# An antibody Fv against an Enterobacter HEAT repeat protein

The antibody covered a largely helical surface of a HEAT repeat domain-containing protein from Enterobacter, taking in a loop, the helix that followed it and residues near both ends of the chain.

The target sequence, possibly one domain of the protein: MEILMEHDVVTRLIELTRKSDNRIAVSAIYALGEGAPTTREVIARLLELTNKADPELAAASASALGRIFRRR

The starting Fv: VH: QVQLQESGPGLVAPSQSLSITCTVSGFSLTYYDVNWVRQPPGKGLEWLGMIWASGSTYYNSALKSRLSISKDNSKSQVFLKMNSLHTDDTARYYCAREIKMSLDYWGQGTTLTVSS VL: DIVLTQSPASLSASVGETVTITCRASGNIGITLAWYQQKQGKSPQLLVYSTSFLDDGVPSRFSGSGSGTQYSLKINSLQPEDFGSYYCQHATYNTSTFGGGTKLEIK

Predicted starting complex, target first:
């Protein structure tokens, strides 16, 4: 059994991915990839972020998607 | 151990409403999405809709106007409501837990018969 | 909306044979294709998630593969307990759809 991230923490991390400061947004994206459950909401947000024009956010999100599926 | 169990009225008249309760144990509704699926006798599976762990709901577009899904996290219950029933809604109704966008645990299902 | 077309609709095979069931999508789908087995009178059971990963406890004679619009479930060395119906399923973040099913009968 894996330790799952609490819902409130997942919700907060998703909110942080919307911050204009990329240090905050990228950190939240990587945190989702490290610990978030593979749920529709998490996948939806990460997929949306891969479509961002900002290459730093898009690259971080692609990495997080790969990581979330590999560890599950 | 993960379990889901559906309970519903069994027999309902046309034009009435259906309410089915899915009671879950062995996992938290705050961590997992739950889906509703039905199967008419002798036919295939039809996805009805889902409720995300966060509470967001989504529905089969062909049925959306008649469906409502809600839940009570503290009671470990998910609810399906369907309005304006007709005989074509006769089916076995399942709830199922989702992980990795796949349905890893299913209830045994409950049969609804809509009889005119 | 994506439509999943399974083939064949029904199939008869002997114990020990290898069978392949296919699922064709009306447009490209990602990695969220799953396969379910449903034995007569029972609830469906997950066999394969994310195209090719076996659920816990699923025998290794089952394998899933595919990409784009073409996906397959292969059963090597068919056993008597494998008969039943098989369904593929695709999911996006807010929708799911099932294929029409394949009924596998033992000769």
């Amino acid at each position: 059994m894996e330790i799952l991230m609490e819902h409130d923490v997942v919700t907060r991390l998703i909110e942080l991915t919307r911050k204009s400061d990329n240090r905050i947004a990228v950190s939240a994206i990587y945190a989702l990839g490290e610990g978030a459950p593979t749920t529709r909401e998490v996948i939806a947000r990460l997929l949306e972020l891969t479509n961002k024009a900002d290459p730093e956010l898009a690259a971080a999100s692609a990495s997080a998607l790969g990581r979330i599926f590999r560890r599950r | 151990q993960v379990q889901l169990q559906e309970s519903g009225p069994g027999l309902v008249a046309p034009s009435q409403s259906l309410s089915i309760t899915c009671t879950v144990s062995g996992f938290s509704l705050t961590y997992y999405d739950v889906n509703w699926v039905r199967q008419p006798p002798g036919k295939g599976l039809e996805w009805l809709g889902m409720i995300w762990a966060s509470g967001s709901t989504y529905y089969n577009s062909a049925l959306k106007s008649r469906l409502s899904i809600s839940k009570d996290n503290s009671k470990s219950q998910v609810f399906l409501k369907m309005n304006s029933l007709h005989t074509d809604d006769t089916a076995r109704y399942y709830c199922a837990r989702e992980i990795k966008m796949s349905l890893d645990y299913w209830g045994q299902g409950t049969t609804l018969t809509v009889s005119s | 909306d994506i439509v999943l077309t399974q083939s064949p609709a029904s199939l008869s095979a002997s114990v020990g044979e290898t069978v392949t069931i296919t699922c064709r999508a009306s447009g490209n789908i990602g990695i969220t294709l799953a396969w379910y087995q449903q034995k007569q009178g029972k609830s469906p059971q997950l066999l394969v998630y994310s195209t090719s990963f076996l659920d816990d406890g699923v025998p290794s004679r089952f394998s899933g593969s595919g990409s784009g619009t073409q996906y397959s479930l292969k059963i090597n060395s068919l056993q008597p307990e494998d008969f039943g119906s098989y369904y593929c399923q695709h999911a996006t973040y807010n929708t799911s759809t099932f294929g029409g099913g394949t009924k596998l009968e033992i000769k």

Antibody residues carry the prefix HC (heavy chain) or LC (light chain), and residues without a prefix belong to the target. Numbering is sequential along each chain and follows no antibody scheme. All structures were predicted, and every shift in binding reflects a model's rating of the interface rather than a measurement.

In the starting complex, Arg40 was surrounded by both chains. HC Glu98 formed a salt bridge with it, HC Met50, HC Trp52 and HC Met101 packed against it, and LC Ser96 and the backbones of LC Thr92 and LC Thr95 hydrogen-bonded to it. HC Asp33 hydrogen-bonded to its backbone. Each mutant was built on the best design so far, called the reference, and compared with it.

## Around Arg40

HC Asn35Asp/HC Glu98Gln/LC Ala91Val was predicted to bind worse than the starting design. HC Asn35 and LC Ala91 had only grazed Arg40, whereas HC Glu98 had paired with its charge. The mutant could not be placed reliably on the target. Glutamine cannot form a salt bridge, which suggested a cause, although the other changes may have contributed.

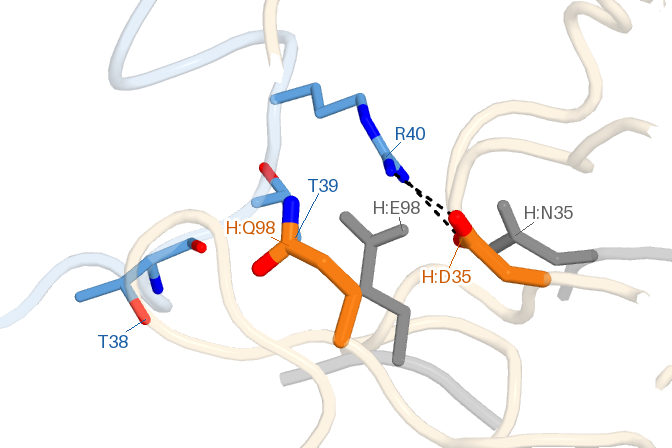
HC Glu98Gln and HC Asn35Asp near target Thr38, Thr39 and Arg40, with old side chains in gray, new ones in orange and target residues in blue. Dashes in these pictures mark polar contacts in a single prediction; the description keeps to bonds found in a majority of the models.

Predicted affinity was lower for HC Asn35Trp/LC Tyr49Ser/LC Thr95Val, which also lacked a dependable pose. A bulky tryptophan may have crowded Arg40. Framework residue LC Tyr49 had made only marginal contact with Arg72, and LC Thr95 had bonded to Arg40 through its backbone, which valine could in principle still do.

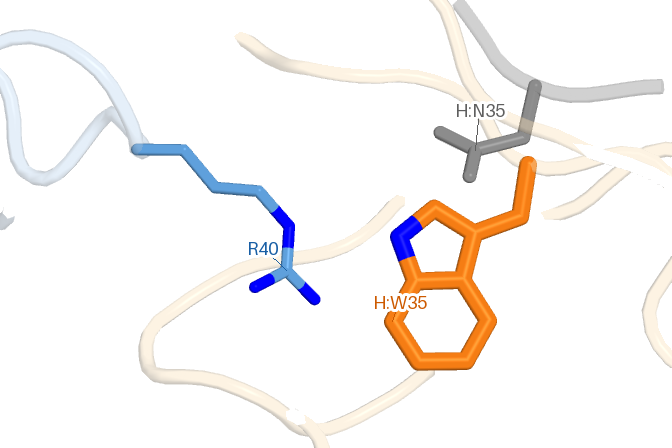
HC Asn35Trp beside target Arg40.

## The edges of the site

LC Thr32Val/LC Phe53Arg scored about level with the reference, and the starting design was kept. LC position 32 made no lasting contact as either residue. LC Phe53 had made none either, and the arginine merely brushed Phe69, Arg70 and Arg72, apparently too lightly to matter.

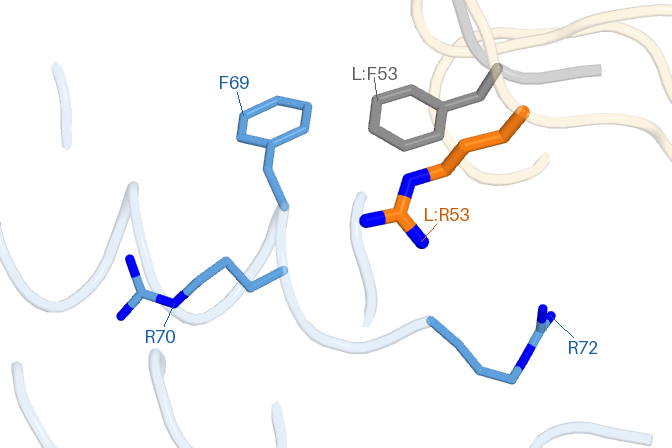
LC Phe53Arg with target Phe69, Arg70 and Arg72.

HC Asp33Lys/HC Ser54Gly was computed to be unfavorable. The original side chains had hydrogen-bonded to the Arg40 backbone and to Glu41, respectively, and the mutant had no well-defined binding mode. Lysine would bring positive charge close to Arg40, while glycine has no side chain to offer Glu41, so either change could have been responsible.

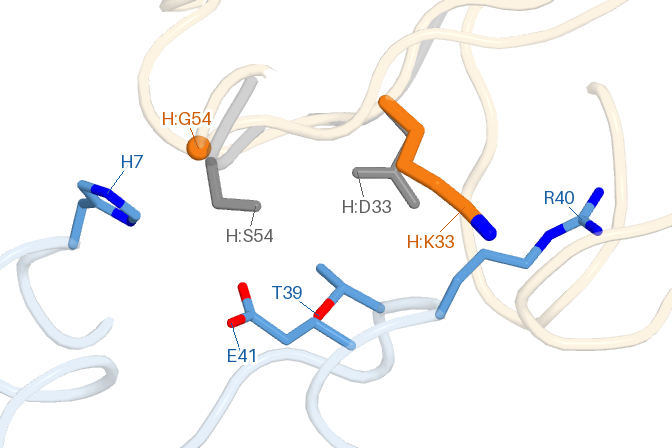
HC Asp33Lys/HC Ser54Gly laid onto the earlier pose, with target His7, Thr39, Arg40 and Glu41.

HC Tyr31Phe left predicted affinity essentially unchanged and was not adopted. The tyrosine in CDR-H1 had packed against Glu6, and phenylalanine kept that contact while also reaching Leu4. The hydroxyl therefore seemed dispensable.

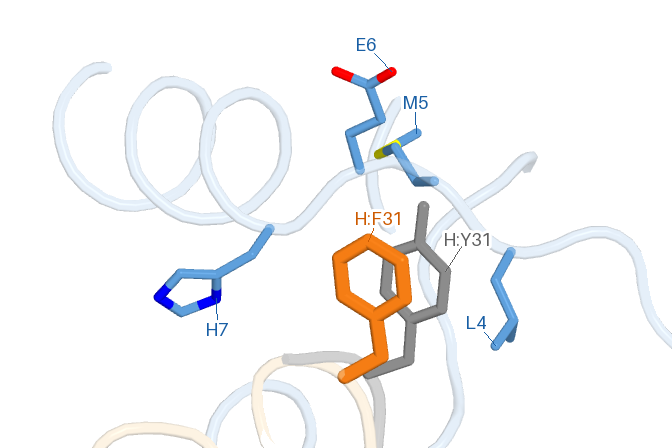
HC Tyr31Phe with target Leu4, Met5, Glu6 and His7.

## CDR-H3 and its neighbors

HC Ile99Asp was predicted to bind far better and became the reference. Isoleucine had made little contact with Thr38, but aspartate hydrogen-bonded to it and formed a salt bridge with Arg72. A carboxylate probably suited this polar, positively charged spot better than a hydrocarbon did.

The surrounding contacts shifted too. HC Tyr31 gained packing against Pro37, HC Asp33 against Thr39 and HC Lys100 against Ile43, while HC Lys100 stopped packing on Arg72 and LC Ile31 left Phe69.

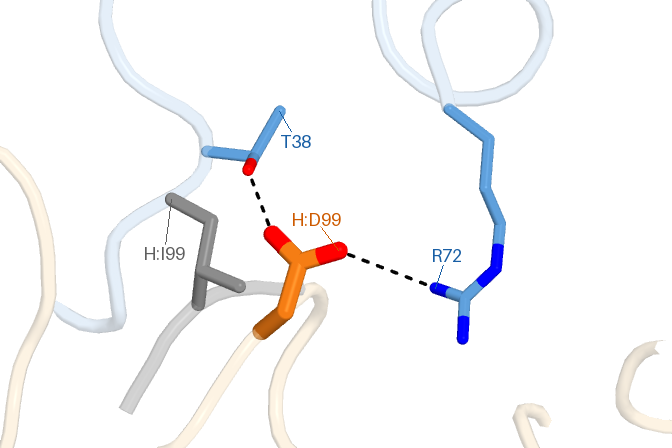
HC Ile99Asp with target Thr38 and Arg72.

HC Tyr31Phe/HC Ser54Arg/HC Lys100Tyr scored above that design and replaced it as the reference. HC Phe31 packed against Leu4 and Pro37 just as tyrosine had. HC Ser54 had by then been only skimming His7 and Glu41, whereas the longer arginine packed against both and formed a salt bridge with Glu41.

HC Lys100 had rested against Thr38, Ile43 and Phe69 and bonded to the Arg71 backbone, but it held a positive charge near Arg72. Tyrosine removed that like-charge pairing, extended the packing to Ile68 and Arg72, and hydrogen-bonded to their backbones in place of Arg71's. The backbone-to-backbone bond with Thr38 survived. Elsewhere, HC Met101 reached Ala44 and LC Tyr49 bonded to Arg72. Both HC Arg54 and HC Tyr100 were plausible sources of the gain, but their shares could not be separated.

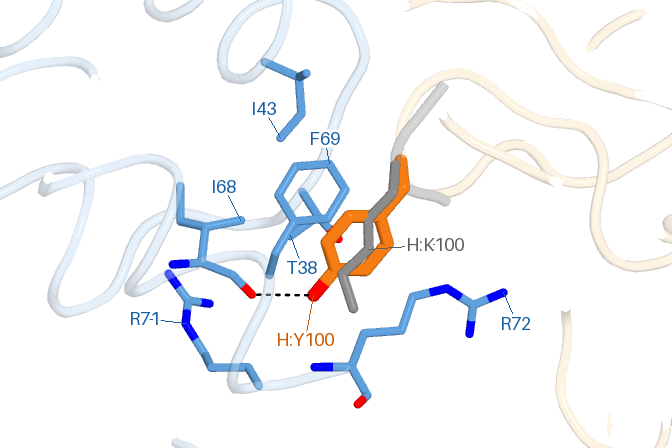
HC Lys100Tyr with target Thr38, Ile43, Ile68, Phe69, Arg71 and Arg72.

HC Arg54Lys/LC Tyr49Ser was computed to be roughly neutral, so the reference stayed. Lysine preserved the packing on His7 and Glu41 and the salt bridge, suggesting that either long cation could serve. LC Ser49 still bonded to Arg72 but gave up the tyrosine's packing on it and on Phe69. LC Phe53 gained contact with Arg72, perhaps compensating, while LC Asp55 lost its salt bridge to that residue and HC Tyr100 its bond to the Arg72 backbone.

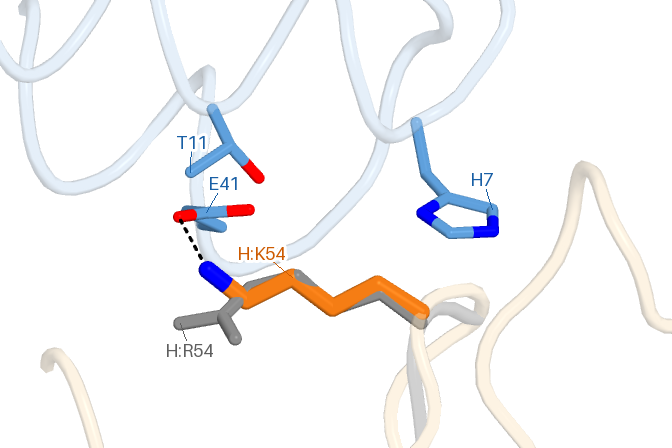
HC Arg54Lys with target His7, Thr11 and Glu41.

Predicted affinity was much lower for HC Tyr100Ser/LC Ile31Ala/LC Asp55Ser. HC Ser100 retained only the backbone bond with Thr38, losing all of the ring's packing and the bonds to Ile68 and Arg72. LC Ala31 no longer reached Leu47, LC Ser55 gave up the salt bridge with Arg72, and LC Tyr49 lost hold of Phe69 and Arg72. Shortening these side chains together appeared to strip this flank of the interface.

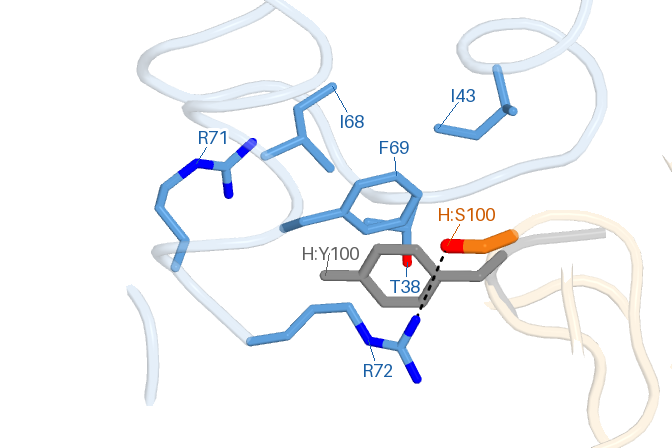
HC Tyr100Ser with target Thr38, Ile43, Ile68, Phe69, Arg71 and Arg72.

## The stretch from Thr38 to Ala44

HC Asp33Gln/HC Asp99Asn/LC Asn94Glu scored far below the reference and yielded no trustworthy pose. HC Asp33 had packed against Thr39 and bonded to the Arg40 backbone, HC Asp99 had bonded to Thr38, and LC Asn94 had only grazed Arg40. Amides can still form hydrogen bonds, so lost charge or altered geometry may have mattered, though the blame could not be assigned to one change.

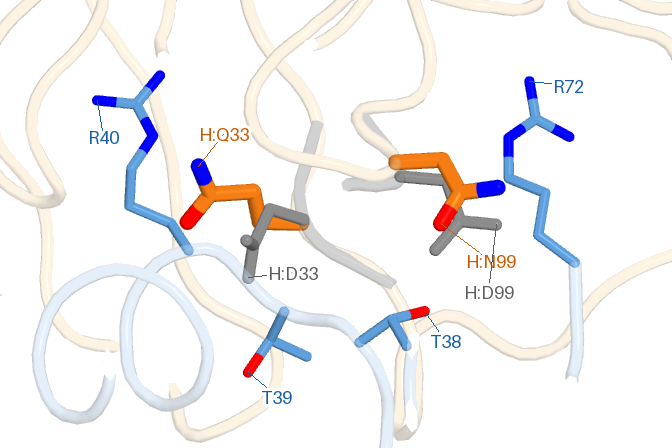
HC Asp33Gln and HC Asp99Asn laid onto the earlier pose, with target Thr38, Thr39, Arg40 and Arg72.

On its own, LC Tyr93Arg was predicted to bind far worse. The tyrosine in CDR-L3 had touched Arg40 and Ala44 only lightly, yet without it the complex could not be modelled with confidence. Those slight contacts did not explain so large a drop.

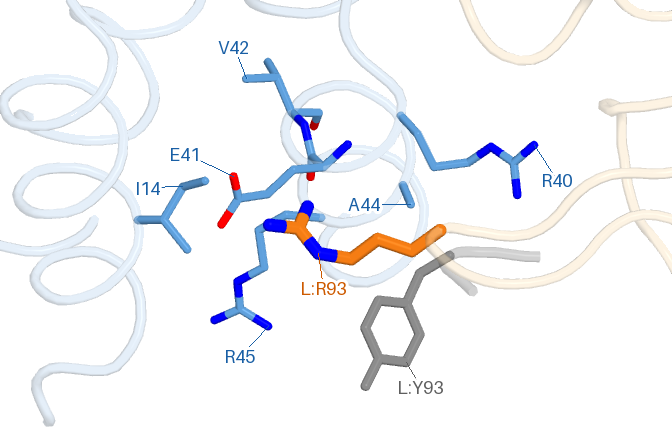
LC Tyr93Arg laid onto the earlier pose, with target Ile14, Arg40, Glu41, Val42, Ala44 and Arg45.

HC Asp33Asn/HC Asn35Val/HC Met101Leu was computed to be strongly unfavorable, and its placement was uncertain. HC Met101 had lain against Arg40, Ile43 and Ala44, where a branched leucine might fit less well than a flexible methionine. The mutant also lost the charge of HC Asp33 and the polar group of HC Asn35, both near Arg40, leaving the cause open.

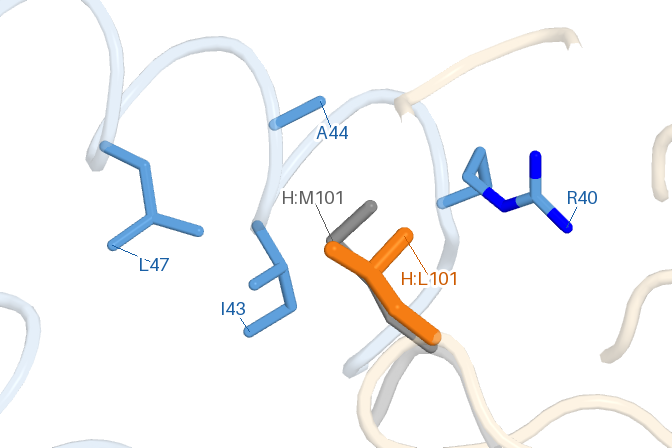
HC Met101Leu laid onto the earlier pose, with target Arg40, Ile43, Ala44 and Leu47.

HC Asp99Ser/HC Tyr100Leu/LC Thr95Asp fell far below the reference in predicted affinity, with no convincing pose. Serine removed the carboxylate that had bonded to Thr38, and leucine had neither the flat ring nor the hydroxyl that tyrosine had offered the Ile68 to Arg72 segment. Aspartate might also have disturbed the loop from which the LC Thr95 backbone bonded to Arg40.

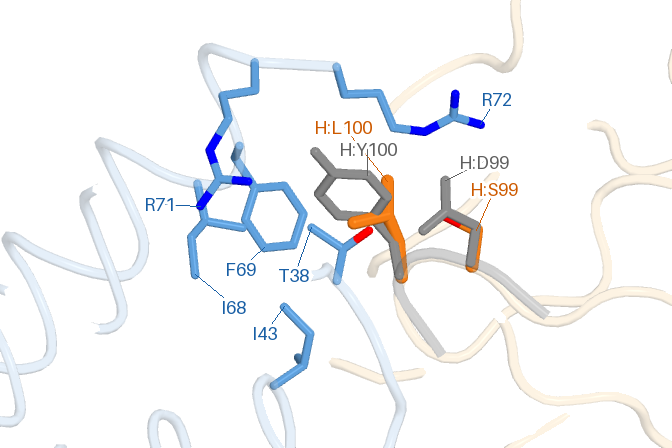
HC Tyr100Leu and HC Asp99Ser laid onto the earlier pose, with target Thr38, Ile43, Ile68, Phe69, Arg71 and Arg72.

HC Asp33Arg/HC Ala53Ile was predicted to bind much worse and could not be positioned reliably. Both changes added bulk near Thr39, which HC Asp33 had packed against and HC Ala53 had just brushed. Arginine was also an unlikely substitute for aspartate in the bond to the Arg40 backbone.

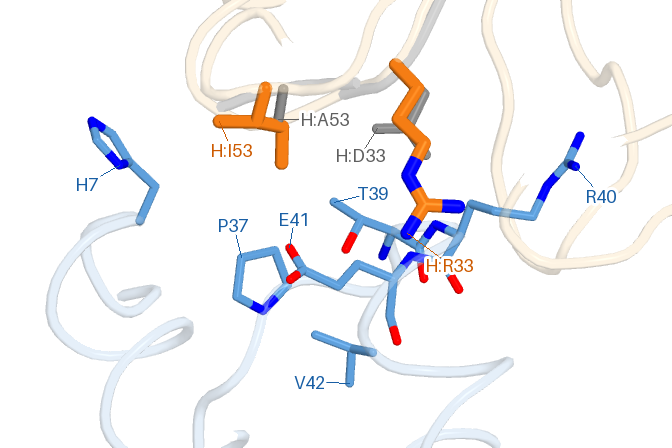
HC Asp33Arg/HC Ala53Ile laid onto the earlier pose, with target His7, Pro37, Thr39, Arg40, Glu41 and Val42.

## Arg40, Phe69 and Arg72

HC Asn35Gly/LC Asp55His scored below the reference. Histidine made a hydrogen bond to Arg72 where aspartate had made a salt bridge, and HC Tyr100 lost its bond to the Arg72 backbone. Glycine lost the asparagine's light contact with Arg40, and HC Trp52 and HC Glu98 stopped packing there as well. HC Asn35 may thus have supported its neighbors, although no mutant changed it alone.

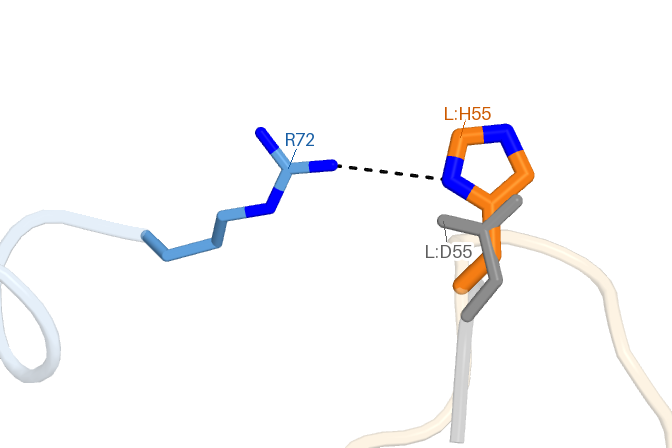
LC Asp55His beside target Arg72.

Predicted affinity was far lower with HC Asp33Phe, and no credible pose emerged. A phenyl ring cannot make the hydrogen bond to the Arg40 backbone and would probably crowd Thr39. This single change showed that the position mattered in its own right, consistent with the poorer predictions for the mutants carrying lysine, glutamine, asparagine or arginine there.

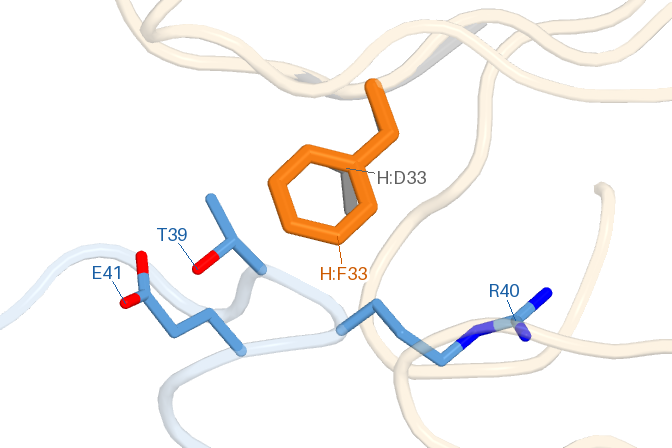
HC Asp33Phe laid onto the earlier pose, with target Thr39, Arg40 and Glu41.

LC Phe53Arg/LC Tyr93Arg was computed to be favorable and became the reference. LC Arg53 kept the packing that phenylalanine had by then made on Phe69 and added a hydrogen bond to its backbone. LC Arg93 packed against Ala44, which tyrosine had only skimmed. Meanwhile HC Tyr100 and LC Tyr49 lost their hydrogen bonds to Arg72.

LC Tyr93Arg alone had scored far below the same reference, and LC Phe53Arg had been part of a neutral mutant of the starting design. The gain therefore seemed to depend on the combination, or on the surrounding sequence, and the contacts did not fully explain the reversal.

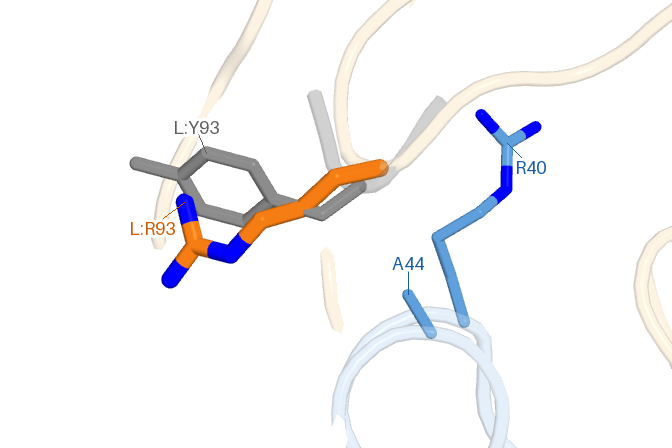
LC Tyr93Arg with target Arg40 and Ala44.

## What the target favored

That mutant was the best design overall. It carried HC Tyr31Phe/HC Ser54Arg/HC Ile99Asp/HC Lys100Tyr/LC Phe53Arg/LC Tyr93Arg, had a confidently modelled interface and was predicted to bind far better than the starting Fv.

Its sequence: VH: QVQLQESGPGLVAPSQSLSITCTVSGFSLTFYDVNWVRQPPGKGLEWLGMIWARGSTYYNSALKSRLSISKDNSKSQVFLKMNSLHTDDTARYYCAREDYMSLDYWGQGTTLTVSS VL: DIVLTQSPASLSASVGETVTITCRASGNIGITLAWYQQKQGKSPQLLVYSTSRLDDGVPSRFSGSGSGTQYSLKINSLQPEDFGSYYCQHATRNTSTFGGGTKLEIK

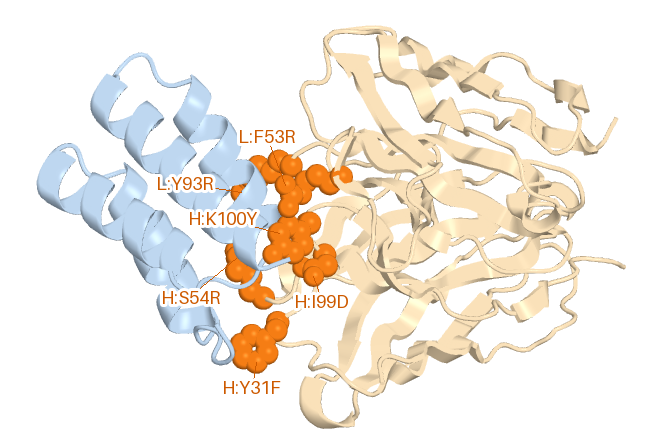
The whole final complex, with the target in pale blue, the antibody in pale orange and side chains that differ from the start as orange spheres.

The predictions favored keeping Arg40 enclosed, with HC Glu98 pairing with its charge, HC Asp33 holding its backbone, HC Met50, HC Trp52 and HC Met101 packing around it, and CDR-L3 supplying hydrogen bonds. Beside that core they favored aspartate at HC 99 for Thr38, the clearest single gain. The best-scoring designs also had tyrosine at HC 100 against Ile43, Ile68, Phe69 and Arg72, a long cation at HC 54 for Glu41, and aspartate at LC 55 for Arg72. Either tyrosine or phenylalanine served at HC 31.

The predictions argued against replacing HC Asp33 and, less directly, against altering HC Asn35, neutralizing HC Glu98 or HC Asp99, or shrinking HC Tyr100. They favored arginine at LC 93, against Ala44, only when it came with arginine at LC 53, against Phe69.